# Stepwise mutation of a nanobody against a DUF2513 domain-containing protein

The target is a DUF2513 domain-containing protein from Lactobacillaceae.

Target sequence: MKLNPDCIRDILLAVEDTSSYGKIISSFELYKSKSLSNYSENEILYHVRQLAWSKMLEQTDFYLDNSFSILDLSPQGHEFLNNIRSDDNWNKTKEFSGKLGSFAISTLQSVASSVMSISIQKYLGL

Starting nanobody, numbered sequentially along the chain: EVQLVESGGGVVQPGGSLRLSCAASGFTFSQFKLYWYRQAAGIERELIASIHPRGHQYYVDSVKGRFTISRDNSENTMYLQMNSLRAEDTGLYYCTAERGMIVGDPSYPRDLYWGQGTLVTVSS

Computed backbone of the complex, before any changes:
């Protein structure tokens, strides 16, 4: 399955919105999220695995039947989400990552950090 | 030490009911996905029901509507309520606990624990 960058951001947003202290988030709760209603369960599962592999999610358990549990965003996941939350920064991140020929999470992360750095410099008049 | 101890098996007439229990110790029960398996004589073990840590239940078609899986995290115990029992429900019933694996992290492999089983006999 091809990486869908918008599914990646939408999952990170859904995990942030659903998380609460001391409670895990189930695959079943994510599949019922309105913000993820445009993605199939297979597409959501695929991207959750990619995010877990990339260490963007905290304490993610995958069971034999492909259901899963997520504790929270990791610190790295929070930082990445903050860099891509703005639609302007996100569109630039996707544009430049596409020109590099990769929507791998490591590419999105690196490009998003650079885009955010430029946005901060522009805001400060540097 | 990890232990899973099934109880509540016995002999019952067709149409009767039994409630199985699985008492757990030696691990963080609330984090584990739990399963009931059944093994009839001369047949491989078969999954019959499971329950996610968040309570989502699964049943195979042959028991759906007749069996109910539940968990009580405060008592570290899983249950199987079996109603409308049939002769084909006869077998050895096992509980299983699964700690899921973290994809891409070999420091956190899957853990699977099995009980010894409790015998259910449905006979007329």
């Amino acid at each position: 399955m091809k990486l869908n960058p918008d599914c990646i951001r939408d999952i990170l947003l859904a995990v942030e919105d659903t998380s609460s202290y001391g409670k895990i988030i189930s695959s079943f709760e994510l599949y019922k999220s309105k913000s993820l209603s445009n993605y199939s369960e297979n597409e959501i599962l695929y991207h959750v695995r990619q995010l877990a592999w990339s260490k963007m999610l905290e304490q993610t358990d995958f069971y034999l039947d492909n259901s899963f549990s997520i504790l929270d965003l990791s610190p790295q996941g929070h930082e990445f989400l903050n860099n891509i939350r703005s639609d302007d920064n996100w569109n630039k991140t996707k544009e430049f990552s596409g020109k590099l020929g990769s929507f791998a999470i490591s590419t999105l992360q690196s490009v998003a950090s650079s885009v955010m750095s430029i946005s901060i410099q522009k805001y400060l008049g540097l | 030490e990890v232990q899973l101890v099934e109880s509540g098996g016995g002999v019952v007439q067709p149409g009767g009911s039994l409630r199985l229990s699985c008492a757990a110790s030696g691990f963080t029960f609330s984090q584990f996905k739990l399963y009931w398996y059944r093994q009839a004589a001369g047949i491989e073990r078969e999954l019959i029901a499971s329950i996610h840590p968040r309570g989502h239940q699964y049943y195979v078609d042959s028991v759906k509507g007749r069996f109910t899986i539940s968990r009580d995290n405060s008592e570290n115990t899983m249950y199987l309520q079996m109603n409308s029992l049939r002769a084909e429900d006869t077998g050895l019933y096992y509980c299983t606990a699964e700690r899921g694996m973290i994809v891409g992290d070999p420091s956190y492999p899957r853990d699977l624990y099995w009980g010894q089983g409790t015998l259910v006999t449905v006979s007329s």

All structures and binding outcomes here are predictions, with no experimental measurements behind them.

## Step 1: tyrosine 35 to leucine

The binder's Tyr35, in CDR1, makes no steady contact with the target. The leucine variant is predicted to leave the nanobody less able to bind. No reliable pose emerges and the contacts do not explain the loss, though the ring may support neighboring binder residues.

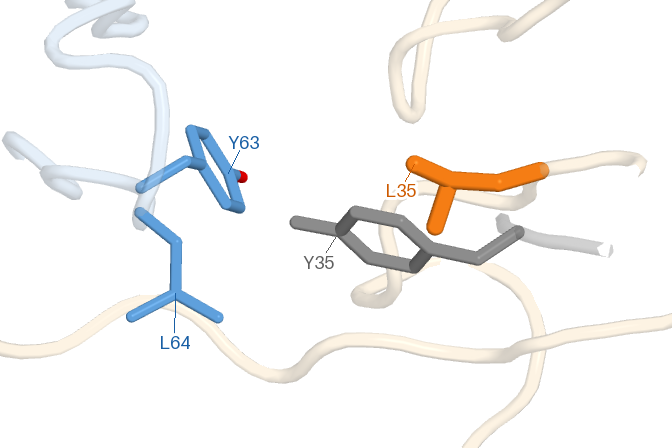
Tyrosine 35 to leucine, with the old side chain gray, the new one orange, and target Tyr63 and Leu64 blue. Each close-up shows one of several predicted models, with close polar atoms joined by dashes; only those that persist from model to model count as bonds in the text.

## Step 2: arginine 54 to asparagine, glycine 100 to alanine

Arg54 in CDR2 lies against target Ile24 and Ser26 and forms a salt bridge with Glu29, while Gly100 in CDR3 grazes target Asp61, Phe62 and Tyr63. With this pair, modelled binding is looser. The complex is uncertain, and either mutation could be responsible.

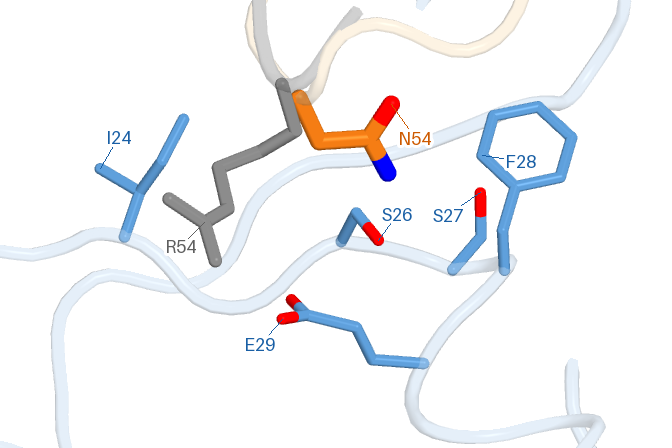
Arginine 54 to asparagine, laid onto the earlier pose near target Ile24, Ser26 and Glu29.

## Step 3: histidine 56 to tyrosine, methionine 101 to leucine

His56 in CDR2 rests on target Phe28, and Met101 in CDR3 shares a backbone hydrogen bond with target Phe62. This variant is a weaker predicted binder than the running best. It has no dependable pose to show what goes wrong.

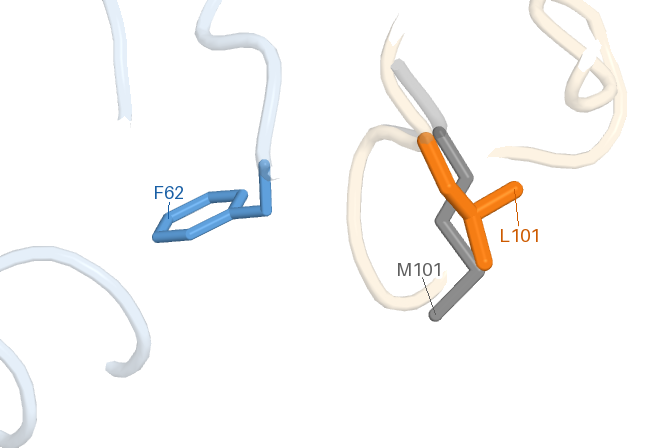
Methionine 101 to leucine beside target Phe62.

## Step 4: methionine 101 to leucine

Now only the binder's Met101, the backbone partner of target Phe62, changes. Leucine is expected to leave the nanobody about as able to bind, and methionine stays. The hydrogen bond survives, presumably because it needs no particular side chain. That points to Tyr56 as the binder's likely liability in step 3.

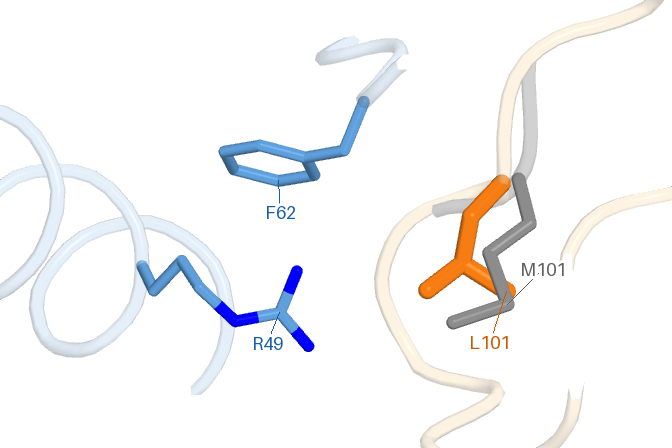
Methionine 101 to leucine with target Arg49 and Phe62.

## Step 5: lysine 33 to arginine, arginine 99 to glutamate

Lys33 in CDR1 lies against target Tyr63, pairs with the charge of Asp65 and hydrogen-bonds to Ser67. Arg99 in CDR3 has no steady partner on the target. Here computed binding is far looser, with no reliable pose. Arginine's broader head may fit the lysine site poorly, but the charge reversal could also be responsible.

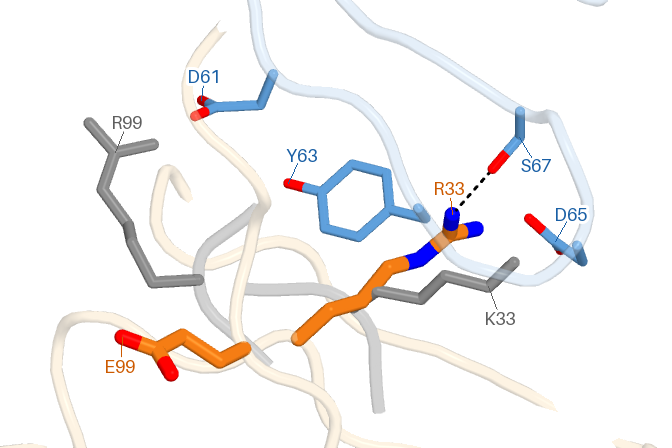
Lysine 33 to arginine and arginine 99 to glutamate, with target Asp61, Tyr63, Asp65 and Ser67.

## Step 6: arginine 110 to lysine

Arg110 in CDR3 hydrogen-bonds to the backbone of target Phe62 and touches Leu64. The lysine variant is a weaker predicted binder than the running best, and its placement is uncertain. Lysine keeps the charge but may miss the hydrogen bond, a likely cost when nothing compensates.

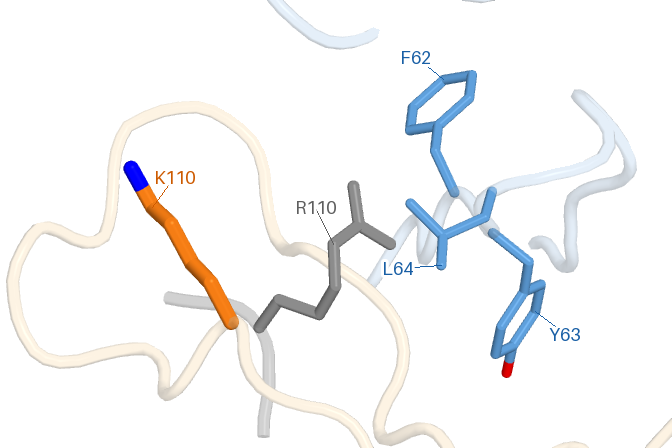
Arginine 110 to lysine near target Phe62, Tyr63 and Leu64.

## Step 7: arginine 54 to serine

This mutation shortens the binder side chain that reaches target Ile24, Ser26 and Glu29. Serine is predicted to leave the nanobody better able to bind, and the variant becomes the running best.

Ser54 only brushes target Ile24, Ser26 and Phe28. The salt bridge goes, as do hydrogen bonds from binder Lys33 to target Ser67 and binder His52 to target Ser69. The contacts therefore do not explain the gain; perhaps a small residue is easier to accommodate here.

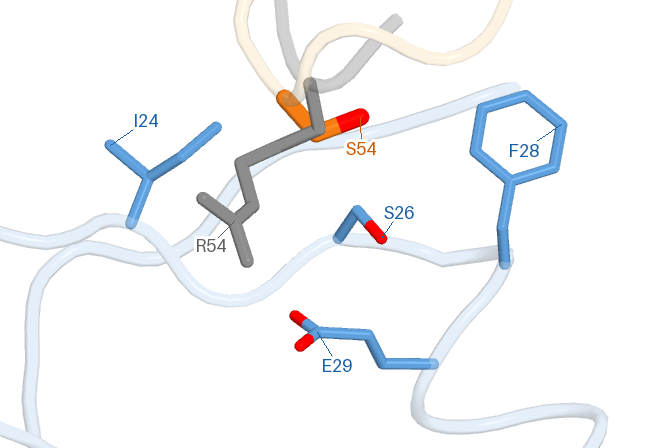
Arginine 54 to serine with target Ile24, Ser26, Phe28 and Glu29.

## Step 8: glutamate 98 to arginine, methionine 101 to glutamine

Glu98 in CDR3 sits against target Tyr63 and Leu64 and hydrogen-bonds to the latter's backbone, while binder Met101 pairs with target Phe62. For this combination, modelled binding is far looser, and no convincing complex forms. I suspect the charge reversal, since an arginine side chain cannot replace a hydrogen-bond acceptor, but glutamine is not tested alone.

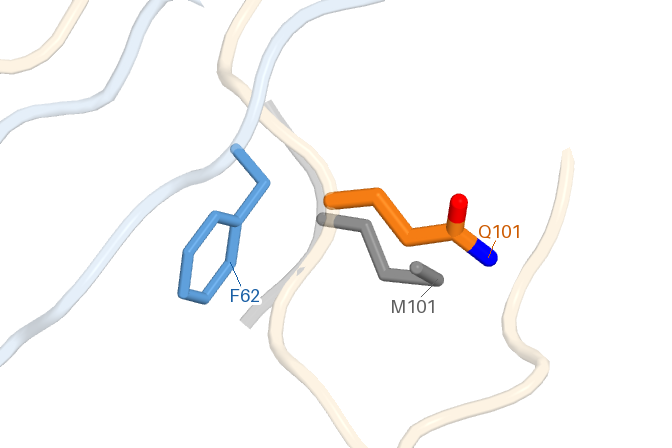
Methionine 101 to glutamine beside target Phe62.

## Step 9: serine 54 to arginine, glycine 100 to isoleucine

Binder Ser54 lightly touches the target around Ile24, as binder Gly100 does around Phe62. This variant is a much weaker predicted binder than the running best and lacks a reliable pose. Restoring arginine presumably gives back the earlier gain, and branched isoleucine may crowd the target strand.

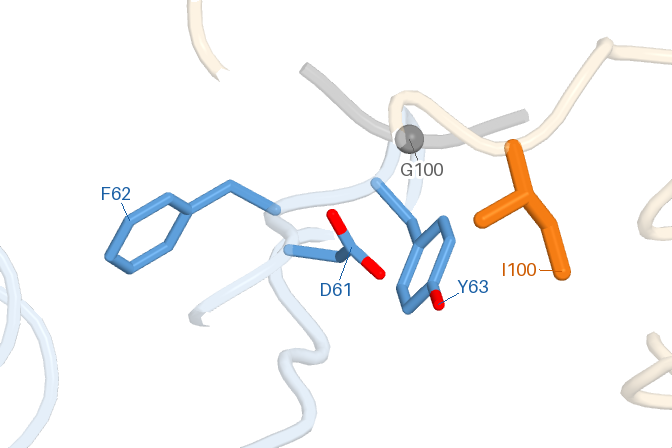
Glycine 100 to isoleucine with target Asp61, Phe62 and Tyr63.

## Step 10: isoleucine 102 to arginine, arginine 110 to lysine

Ile102 in CDR3 skims target Thr60 and Asp61, while binder Arg110 contacts target Phe62 and Leu64. The pair is expected to leave the nanobody better able to bind, and both mutations are carried forward.

Arg102 lies along target Gln59 and Asp61, forming a salt bridge with the latter, and binder Val103 gains a backbone hydrogen bond with target Thr60. Lys110 still touches target Leu64 but loses the Phe62 bond, and binder His52 loses its bond to the backbone of target Phe68. Since lysine alone is unfavorable in step 6, Arg102 probably drives the gain by giving an acidic target residue a complementary charge.

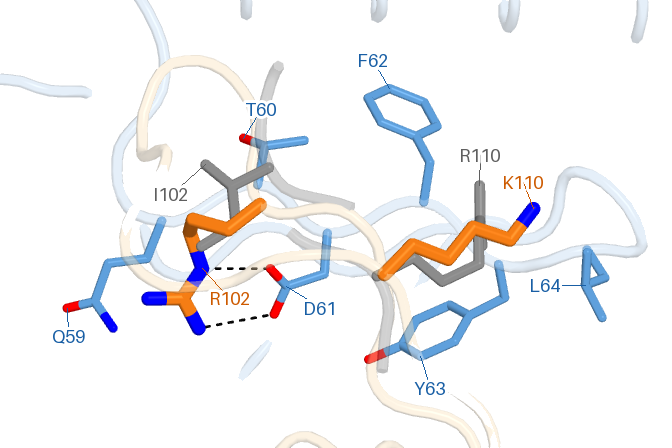
Isoleucine 102 to arginine and arginine 110 to lysine, along target Gln59 through Leu64.

## Step 11: lysine 33 to tyrosine, serine 54 to phenylalanine

Binder Lys33 engages target Tyr63 and Asp65, and binder Ser54 now rests on target Ile24. With two aromatic replacements, predicted binding is far looser. Tyr33 keeps both partners but trades the salt bridge for a hydrogen bond, while Phe54 meets target Ser26. Lost charge pairing and added bulk could both contribute.

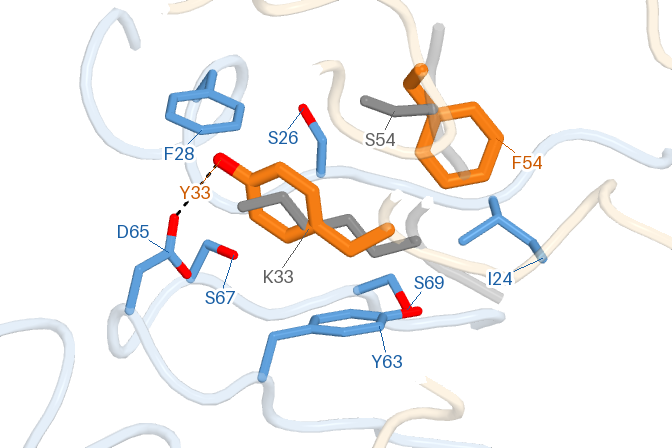
Lysine 33 to tyrosine and serine 54 to phenylalanine, near target Ile24, Ser26, Tyr63 and Asp65.

## Step 12: histidine 52 to leucine, proline 53 to arginine

In CDR2, His52 contacts target Phe28 and Pro53 contacts target Tyr63. This variant is computed to be a much weaker binder than the running best.

Leu52 moves onto target Tyr63, and Arg53 touches target Ile24 and forms a salt bridge with Asp61. Binder Lys33 regains its bond to target Ser67, but binder Gln31 loses its backbone bond to target Tyr63. The new contacts may come at the price of the loop's shape.

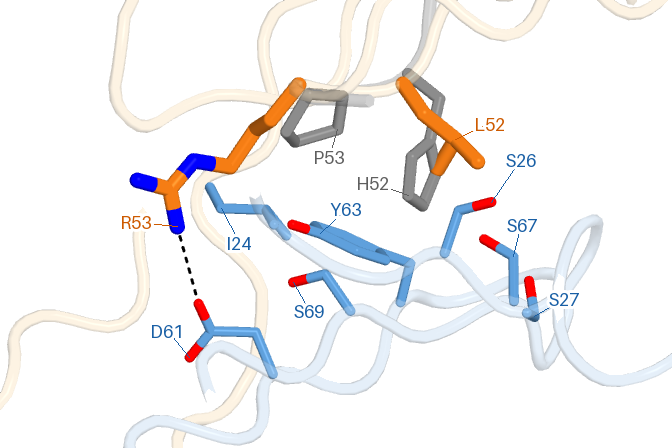
Histidine 52 to leucine and proline 53 to arginine, near target Ile24, Asp61 and Tyr63.

## Step 13: proline 53 to phenylalanine

Here binder Pro53, seated on target Tyr63, changes alone. Phenylalanine is predicted to leave the nanobody less able to bind. It contacts target Ile24 instead, suggesting that proline's compact, rigid ring suits the tyrosine better.

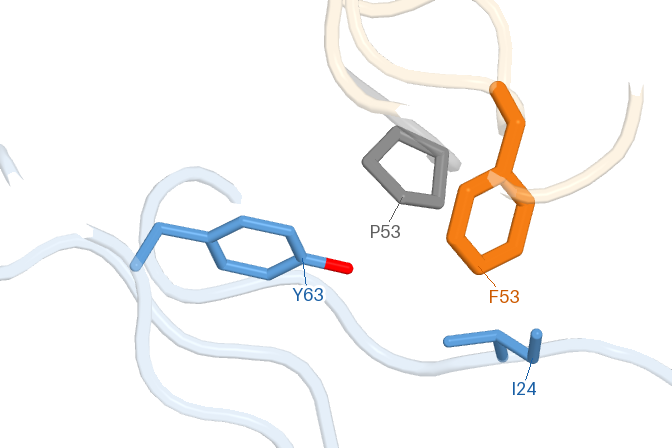
Proline 53 to phenylalanine with target Ile24 and Tyr63.

## Step 14: histidine 56 to isoleucine

Binder His56 leans on target Phe28. With isoleucine, modelled binding is looser. The Phe28 contact persists and binder His52 picks up target Ser69, but binder Ser54 leaves target Ile24. Together with step 3, this suggests that a small, flat ring fits better than a branched chain or a larger ring.

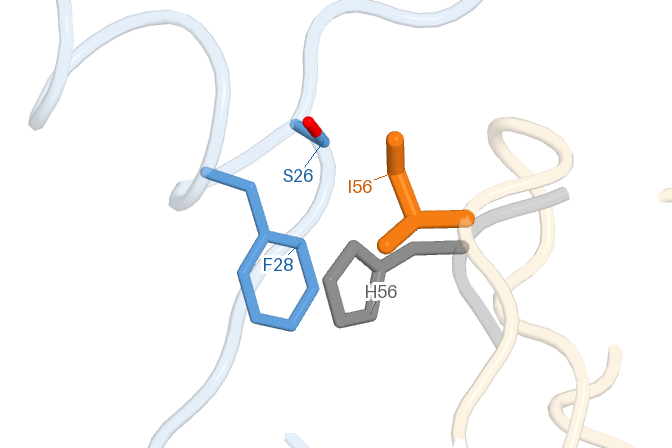
Histidine 56 to isoleucine with target Ser26 and Phe28.

## Step 15: glutamine 31 to aspartate, histidine 56 to isoleucine

Gln31 in CDR1 hydrogen-bonds through its backbone to target Tyr63, and binder His56 meets target Phe28. This variant is a weaker predicted binder than the running best. Both contacts remain, and the isoleucine may be enough to account for the loss.

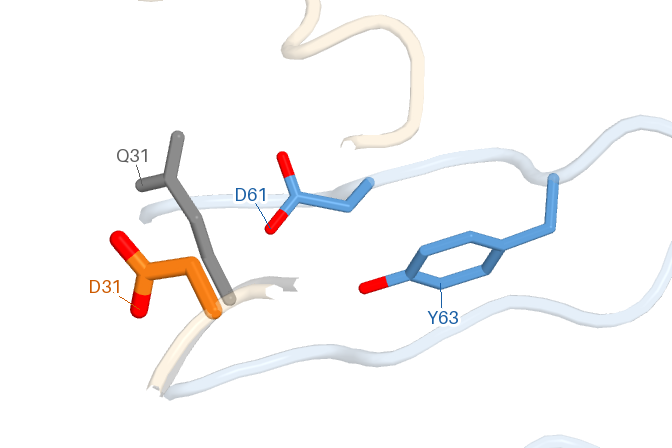
Glutamine 31 to aspartate with target Asp61 and Tyr63.

## Step 16: glutamate 98 to aspartate, aspartate 111 to lysine

Binder Glu98 contacts target Tyr63 and Leu64, whereas Asp111 in CDR3 has no steady target contact. The pair is expected to leave the nanobody better able to bind, and both mutations join the running best.

Asp98 preserves glutamate's contacts, including the hydrogen bond, and Lys111 just grazes target Leu64. Binder Gln31 now lies against target Asp61, and binder Lys33 and Tyr35 gain hydrogen bonds to target Ser67 and Asp65, respectively. Binder His52 leaves target Phe28. The shorter acid may let CDR1 settle closer, though the two mutations cannot be separated.

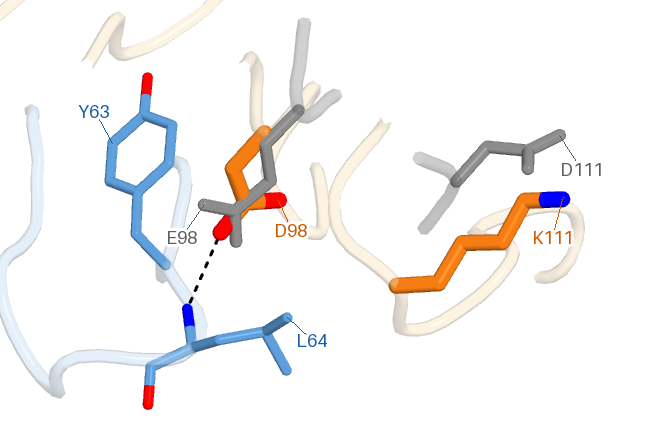
Glutamate 98 to aspartate and aspartate 111 to lysine, with target Tyr63 and Leu64.

## Step 17: glycine 100 to phenylalanine

Binder Gly100 makes only glancing contact with target Phe62 and Tyr63. With phenylalanine, predicted binding is far looser.

Phe100 forms a backbone hydrogen bond with target Phe62 and presses on Tyr63 and Leu64, and binder His52 and Arg99 also gain contacts. However, binder Gln31 loses target Asp61, and binder Lys33 loses target Ser67. The ring probably wedges the interface out of its preferred fit, consistent with the losses in the pairs containing alanine or isoleucine here.

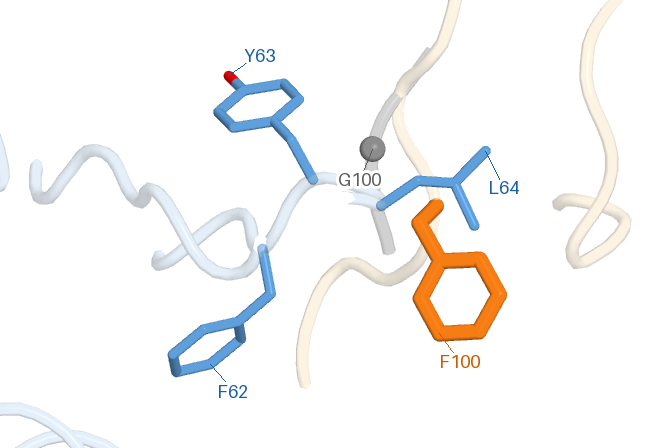
Glycine 100 to phenylalanine with target Phe62, Tyr63 and Leu64.

## The resulting design and what this target wants

The best design overall comes from step 16 and is predicted to bind far better than the start. It carries arginine 54 to serine, glutamate 98 to aspartate, isoleucine 102 to arginine, arginine 110 to lysine and aspartate 111 to lysine.

Final sequence: EVQLVESGGGVVQPGGSLRLSCAASGFTFSQFKLYWYRQAAGIERELIASIHPSGHQYYVDSVKGRFTISRDNSENTMYLQMNSLRAEDTGLYYCTADRGMRVGDPSYPKKLYWGQGTLVTVSS

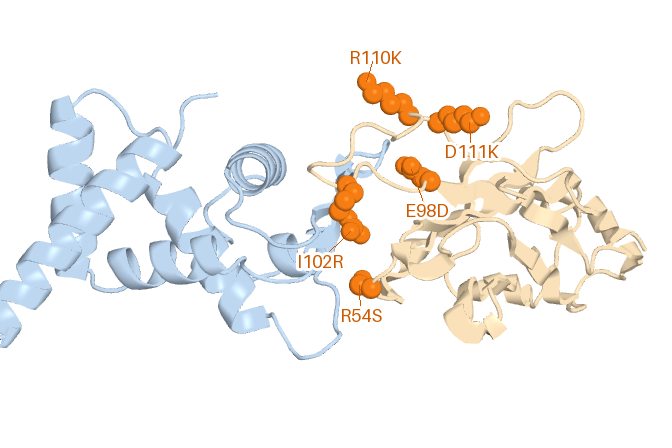
The final complex, with the target pale blue, the binder pale orange and side chains that differ from the start as orange spheres.

The predictions favor a CDR3 that pairs backbone to backbone with the target strand at Thr60 and Phe62. Along that loop, they favor glycine at 100, methionine or leucine at 101, a positive side chain at 102 facing target Asp61, and an acid at 98 for the backbone of target Leu64. Binder Val103 supplies hydrophobic contact with target Ala52, Trp53 and Phe62, while binder Tyr108 and Leu112 cover target Leu64.

In the other loops, they favor Lys33 and Tyr35 facing target Asp65, Gln31 beside target Asp61, and a compact CDR2: histidine at 52, proline on target Tyr63, a small residue at 54 and histidine on target Phe28.

They disfavor bulk at binder positions 53, 54 and 100 and, on the evidence of paired mutations only, replacing Lys33 or making position 98 positive. An extra contact or salt bridge does not by itself improve predicted binding; it seems to help only when the surrounding interface still fits.